# Shaping a nanobody against a hemerythrin-like protein

The target is a hemerythrin-like domain-containing protein from Lignipirellula cremea.

Target sequence: MFTSDDSHTWLRHLQIQHRSINDRLLRLENERIPSLEALVGRPPSLLLEDLQELRTELVQHFQQEEEGGCLEEALSRCPSLCEEVRRIEGEHPQLLQDLDQIMDSTQKQWDCEEASRVKEAFQNLAHRIRAHEAAESRILIQGFGTHADTA

Starting nanobody, numbered sequentially: QVKLEESGGGLVQAGGSLRLSCAASERILKYYPMAWFRQAPGAEREFVAVISITGTNTYYADSVKGRFTISRDNAKVTVYLQMNNLKREDTAVYFCAVPEYIPTNIEGLRPLYWGQGTQVTVSS

Predicted structure:
């Protein structure tokens, strides 16, 4: 049975993971993505390494979200969340698949068009990851918190 | 800890069909693409098929295209390889595999984890 102490511990863990993921996204946005056109003619191996680390962190985060049962418990406490929980859970594989396509692009012949495509795709992915985490936080606050009806 | 268990191999006559199964974990099927490779005696492992995390993209080696179908069933936590119109050259040990991602060039597919393999033998 999911208890009040368990929910506070899991929520804190998820918030720590959200901050860690956002810090990694900021590092990529500030240090790797702006320099992509300067690498024309050479595969961006440092970007690939950082993207692989992001992938590992996202898998760990999504797994802990689902193994801990927080989304299921939030739905149990607030059944009106059903469609939003289903949407959030469905986003996990799509986010990873899109990250994988960016990682694959870093292994192609590198030119200005590919660098521009990767830059745009990563900016879109980073935005969607942040939006996913915000929606997830709202679901958990609504299911467990004192302001469950706010969006 | 990743455990992949293949089953469904065996002896089949040319022209026949066989369905291989790969039991994996829910975590693996939810977060990784899944692939099949095969290895004939004295040969290197070769790519057969791969399916994306969502199941929306599938890719096949030219030698099996149109005859083999990869699929996934999340409720049963299983990946399948349906093999139709089998030929003698399909005789091999078939391996379930977990690549990190699906590259645009399939020759660059690099699995992180492998199953133990299941023997498929196609007789004349």
């Amino acid at each position: 049975m999911f208890t009040s102490d368990d929910s506070h511990t899991w929520l804190r863990h998820l918030q720590i993971q959200h901050r860690s993921i956002n810090d990694r996204l900021l590092r990529l946005e500030n240090e790797r993505i702006p320099s992509l056109e300067a690498l024309v003619g050479r595969p961006p191996s440092l970007l690939l390494e950082d993207l692989q680390e992001l992938r590992t962190e996202l898998v760990q985060h999504f797994q802990q979200e689902e193994e801990g049962g927080c989304l299921e418990e939030a739905l149990s406490r607030c059944p009106s969340l059903c469609e939003e929980v289903r949407r959030i859970e469905g986003e996990h594989p799509q986010l990873l698949q899109d990250l994988d396509q960016i990682m694959d692009s870093t292994q192609k012949q590198w030119d200005c068009e590919e660098a521009s495509r990767v830059k745009e795709a990563f900016q879109n992915l980073a935005h969607r990851i942040r939006a996913h985490e915000a929606a997830e936080s709202r679901i958990l606050i609504q299911g467990f918190g004192t302001h469950a009806d706010t969006a | 800890q990743v455990k992949l268990e293949e089953s469904g191999g065996g002896l089949v006559q040319a022209g026949g069909s066989l369905r291989l199964s790969c039991a994996a974990s829910e975590r693996i099927l939810k977060y990784y693409p899944m692939a099949w490779f095969r290895q004939a005696p004295g040969a290197e492992r070769e790519f057969v098929a791969v399916i994306s995390i969502t199941g929306t993209n599938t890719y096949y080696a030219d030698s099996v295209k149109g005859r083999f179908t990869i699929s996934r069933d999340n409720a049963k936590v299983t990946v399948y390889l349906q093999m139709n119109n089998l030929k003698r050259e399909d005789t091999a040990v078939y391996f379930c595999a977990v690549p990190e991602y699906i590259p645009t060039n399939i020759e660059g597919l690099r699995p992180l984890y492998w199953g133990q393999g299941t023997q498929v033998t196609v007789s004349s």

Every structure here is computed, and every binding outcome is inferred from those models rather than measured.

## 1. K30R, Y31F, N57I

Q: In the binder's CDR1 loop, K30 forms a salt bridge with target E66, while Y31 lies against target V59, F62, Q63 and L96 and hydrogen-bonds to E66. N57, in CDR2, grazes target Q97 and Q101. What do K30R, Y31F and N57I do?

A: The variant is a better predicted binder and becomes the working design. R30 keeps the salt bridge and reaches target P93 and the E89 backbone, while I57 stays peripheral. F31 retains the packing and a backbone hydrogen bond to target R55, suggesting that the hydroxyl is dispensable, though no change is tested alone.

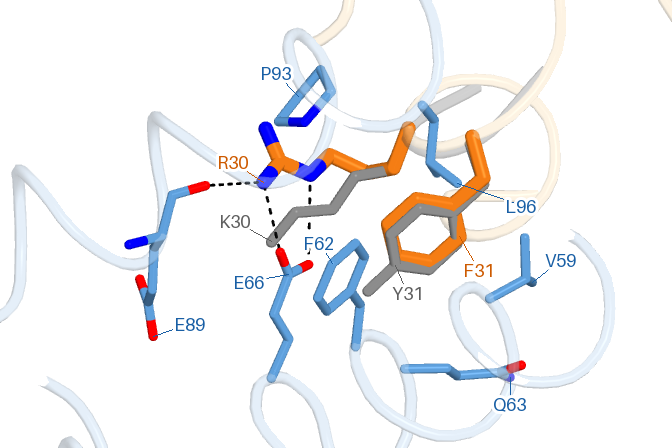
Y31F and K30R, with old side chains gray, new ones orange, and target residues, including F62, E66 and P93, blue. The close-ups each come from a single predicted structure, whose polar contacts are dashed; the text follows the consensus of the predictions, so the two can differ.

## 2. Y101K, T104H

Q: In CDR3, Y101 rests on target D100, M103 and D104, and T104 hydrogen-bonds to target D104 through both backbone and side chain. How do Y101K and T104H fare?

A: They are inferior by the score and are dropped. K101 makes only glancing contacts, and H104 keeps a side-chain bond to target D104 but loses the backbone one. A flexible lysine probably covers this helical surface less well than a flat ring.

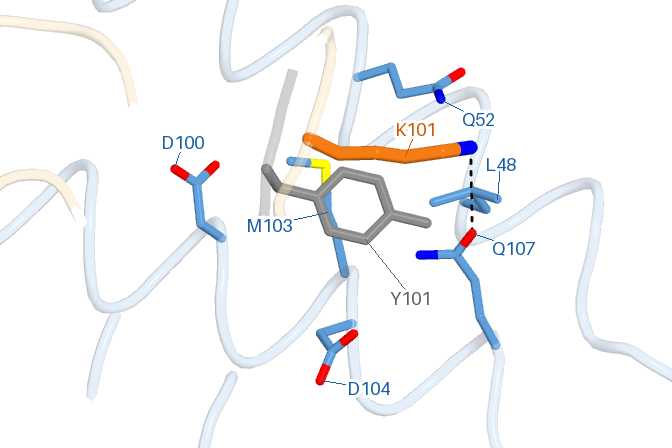
Y101K beside target D100, M103, D104 and Q107.

## 3. I28A, I102L

Q: I28 in CDR1 has no lasting target contact, and I102 in CDR3 only brushes target D104. What follows from I28A and I102L?

A: The score is about level, so the working design stays. Both new residues sit at the fringe, while binder R27 loses target Q63 and R30 loses its bond to target E89, apparently at little net cost.

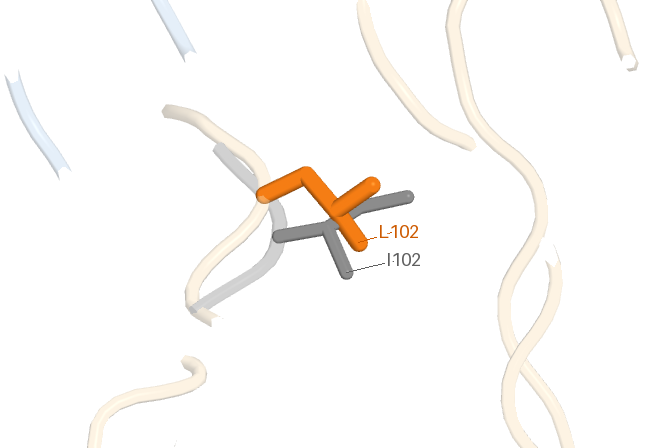
I102L, with no target residue near enough to draw.

## 4. F31Y, Y101G, T104D

Q: Binder F31 covers the target patch around F62, Y101 lies on target M103, and T104 bonds to target D104. What happens with F31Y, Y101G and T104D?

A: Predicted binding is much the same, and the changes are not kept. The nanobody adopts another pose, with Y31 against target L48 and the altered CDR3 residues hardly engaged. The tie therefore says little about these side chains at the original site.

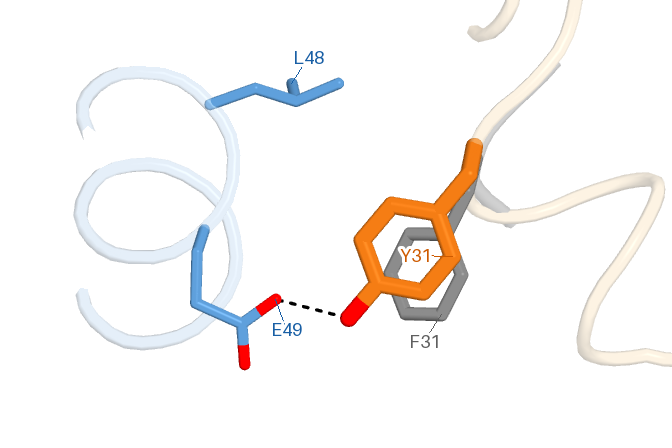
F31Y near target L48 and E49, with the old binder overlaid on the new pose.

## 5. I53S, T104Y

Q: I53 in CDR2 contacts target P93, L96 and Q97, and T104 holds target D104. Where do I53S and T104Y lead?

A: To a far poorer predicted binder, which cannot be placed reliably and is discarded. Serine may offer too little nonpolar surface, or tyrosine may crowd target D104.

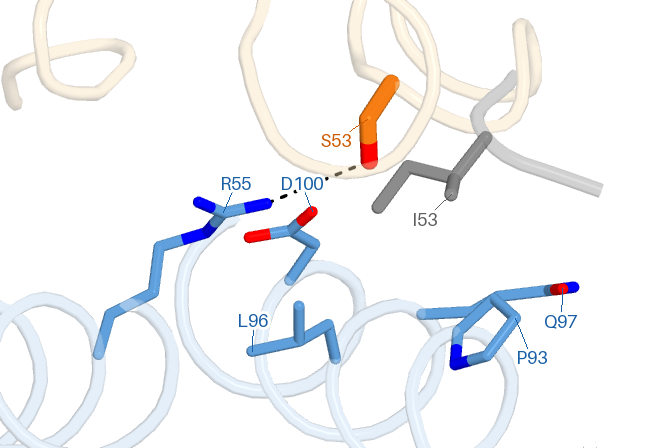
I53S among target P93, L96 and Q97.

## 6. I53V, G108N

Q: Besides its packing, binder I53 makes a backbone hydrogen bond to target Q97. G108 in CDR3 has no regular partner. What about I53V and G108N?

A: This pair is superior by the score and is carried forward. V53 keeps only target P93, and N108 skims target Q107. The contacts do not explain the gain.

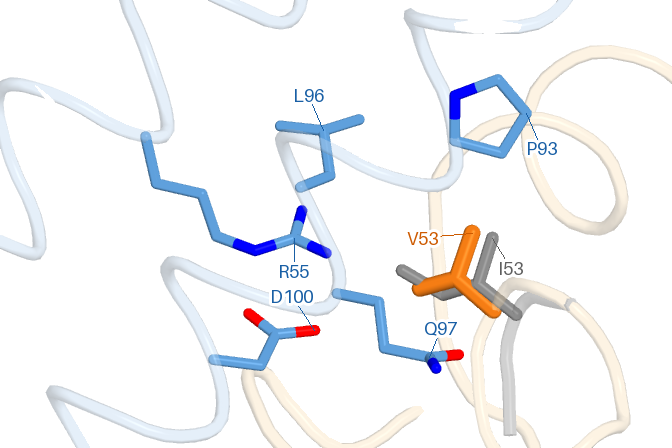
I53V facing target P93, L96 and Q97.

## 7. I28S, I102L

Q: Binder I28 still lacks a partner, and I102 lightly touches target D100 and D104. How do I28S and I102L compare?

A: They give a better predicted binder, the new working design. S28 grazes target Q63, and L102 touches what isoleucine did. Binder R27 leaves target Q63, and both R27 and R30 gain salt bridges to target E67. A repositioned CDR1 may be responsible. Variant 3 also carried L102, but in another background, so serine's role is not isolated.

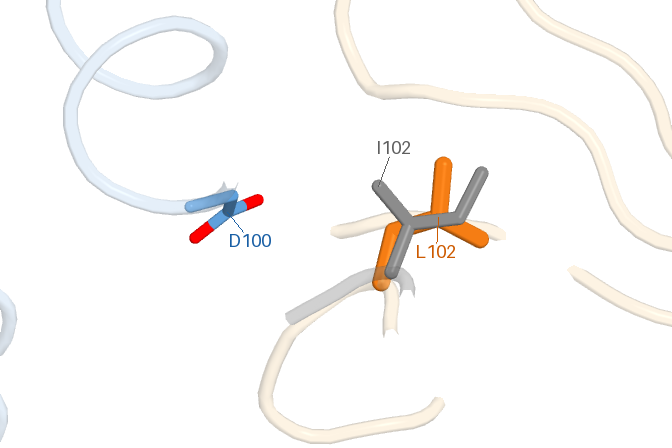
I102L next to target D100.

## 8. R30P, V53A

Q: Binder R30 now pairs with target E66 and E67, while V53 sits on target P93. What comes of R30P and V53A?

A: The variant is far inferior by the score and is set aside. Neither new residue holds a target contact. Proline has no charge to offer the glutamates, and alanine is probably too short to reach P93.

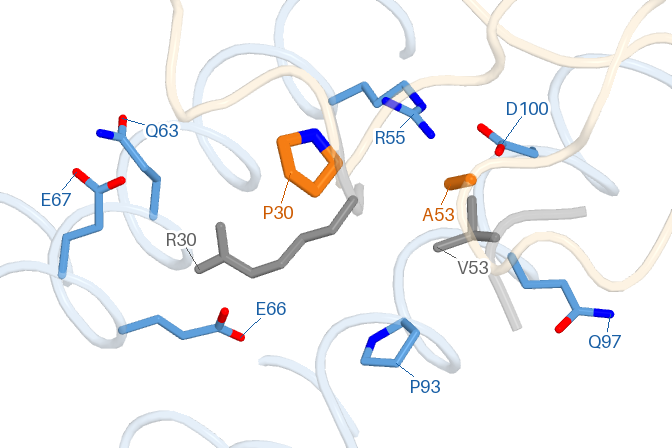
R30P and V53A with target E66, E67 and P93.

## 9. P33K, T56Y

Q: P33 in CDR1 is just within reach of target R55 and D100, and T56 in CDR2 hydrogen-bonds to target Q97. What is the effect of P33K and T56Y?

A: A much poorer predicted binder results, and neither change stays. K33 gains a salt bridge to target D104, but binder T104 loses its bonds there and Y56 lets go of Q97. The lysine may displace an existing partner, so a new salt bridge need not be a net gain.

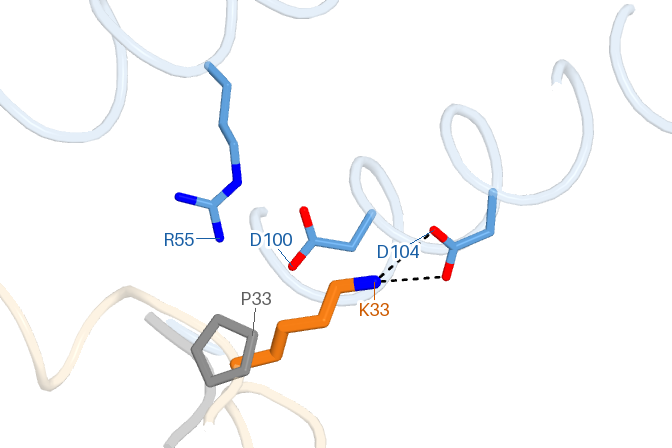
P33K near target R55, D100 and D104.

## 10. S28N, Y32G, T56V

Q: Binder S28 brushes target Q63, Y32 in CDR1 leans on target R55 and V59, and T56 bonds to target Q97. How do S28N, Y32G and T56V perform?

A: By the score they are far inferior, and they are rejected. No dependable pose emerges. Glycine removes a packing ring and valine a hydrogen-bonding hydroxyl, and either loss could matter.

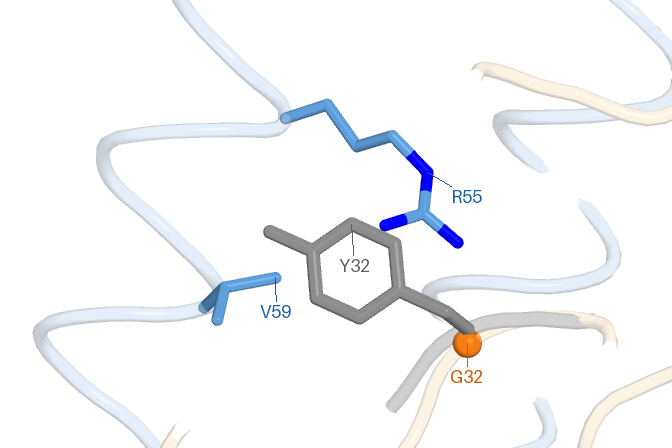
Y32G by target R55 and V59, with the variant overlaid on the earlier pose.

## 11. S28T, R30K, F31G

Q: In CDR1, S28 borders target Q63, R30 bridges target E66 and E67, and F31 nestles among target V59, F62 and L96. What if they become T28, K30 and G31?

A: Again the variant is a far poorer predicted binder, and it is dropped. Its placement is uncertain. Lysine could form a salt bridge in the starting design, so the missing ring is the likeliest cause, though this is not isolated.

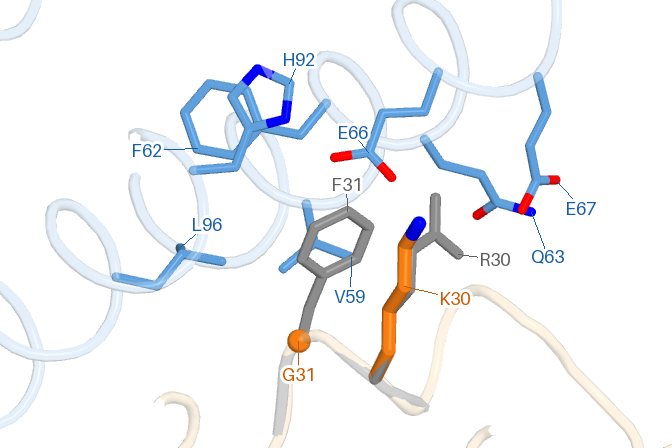
F31G and R30K near target F62, E66 and E67, with the variant overlaid on the earlier pose.

## 12. E100A, T104S

Q: In CDR3, E100 has faint contact with target Q52 and R55, while T104 bonds to and presses against target D104. What do E100A and T104S bring?

A: The result is superior by the score, and both changes join the working design. S104 preserves the hydrogen bonds, A100 stays marginal, and binder S52 gains packing against target Q97. Threonine's methyl seems unnecessary, and removing a glutamate may help against this acidic surface.

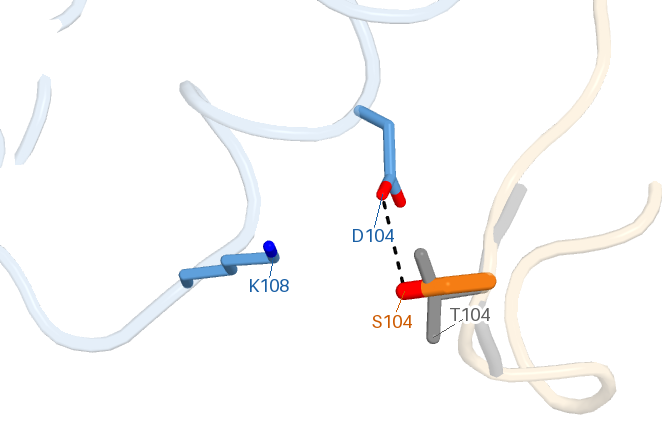
T104S alongside target D104 and K108.

## 13. R30S, S52D

Q: Binder R30 engages target E66 and E67, and S52 in CDR2 hydrogen-bonds to target Q97. How does the design respond to R30S and S52D?

A: It becomes a far poorer predicted binder, so the changes are abandoned. The pose shifts, leaving both new residues without stable partners. Removing a positive charge while adding a negative one probably suits these acidic helices badly.

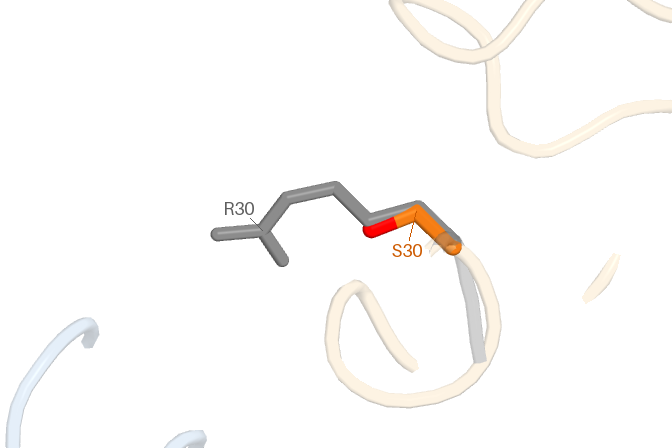
R30S, with the old binder overlaid on the new pose and no target residue close enough to show.

## 14. F31M, V53L

Q: Binder F31 spans target V59, F62, Q63, E66 and L96, and V53 meets target P93. What happens with F31M and V53L?

A: The variant is inferior by the score and is not adopted. M31 keeps the ring's contacts except E66. L53 adds target L96 and Q97, but binder S52 and T54 lose some of their hold on Q97. Leucine may nudge CDR2 out of place, or methionine may fit less snugly.

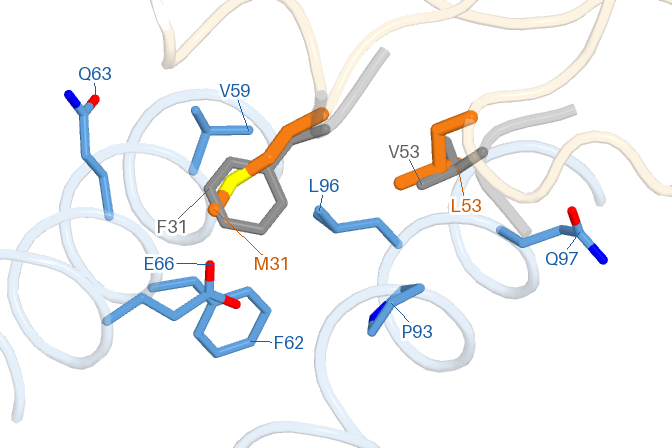
F31M and V53L with target F62, P93, L96 and Q97.

## 15. A100R, N108L

Q: In CDR3, A100 and N108 only skim target R55 and Q107, respectively. What do A100R and N108L do?

A: The score hardly moves, and the working design stands. R100 settles against target Q52 and L108 against target Q107, so extra contact at this rim seems to add little.

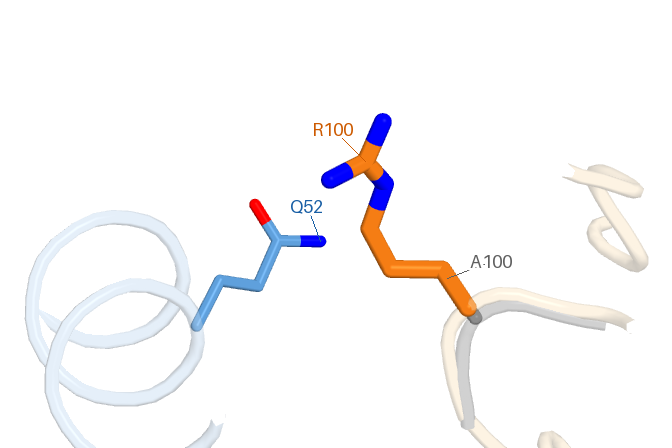
A100R beside target Q52.

## What the target wants

Variant 12 is the best overall, a far better predicted binder than the start, with a confidently modelled interface. It carries I28S, K30R, Y31F, I53V, N57I, E100A, I102L, T104S and G108N.

Final sequence: QVKLEESGGGLVQAGGSLRLSCAASERSLRFYPMAWFRQAPGAEREFVAVISVTGTITYYADSVKGRFTISRDNAKVTVYLQMNNLKREDTAVYFCAVPAYLPSNIENLRPLYWGQGTQVTVSS

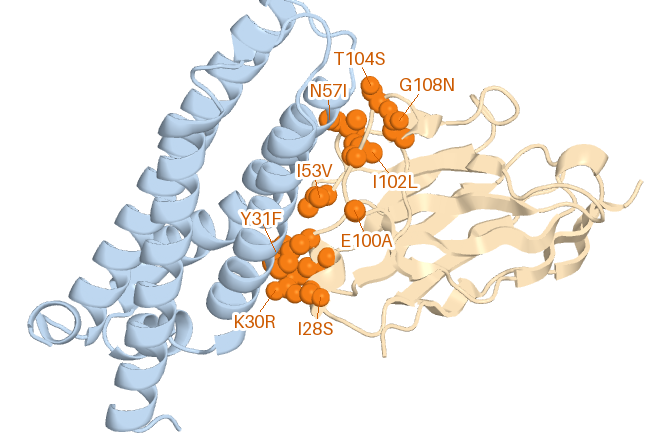
The final complex, with the target pale blue, the binder pale orange, and side chains that differ from the start as orange spheres.

In CDR1, the predictions favor arginines at 27 and 30 facing the target's E66 and E67 patch. They also favor aromatic rings at 31, over target V59, F62 and L96, and at 32, against target R55 and V59.

In CDR2, they favor small hydroxyl side chains at 52, 54 and 56 around target Q97, with a compact valine at 53 on target P93. In CDR3, they favor tyrosine at 101 over target D100 and M103, and serine or threonine at 104 bonding to target D104.

Judging from changes made in combination, the models argue against stripping the CDR1 rings or the charge at 30, placing an acid at 52 or lysine at 33, shrinking 53 below valine, and putting bulky residues at 56 or 104.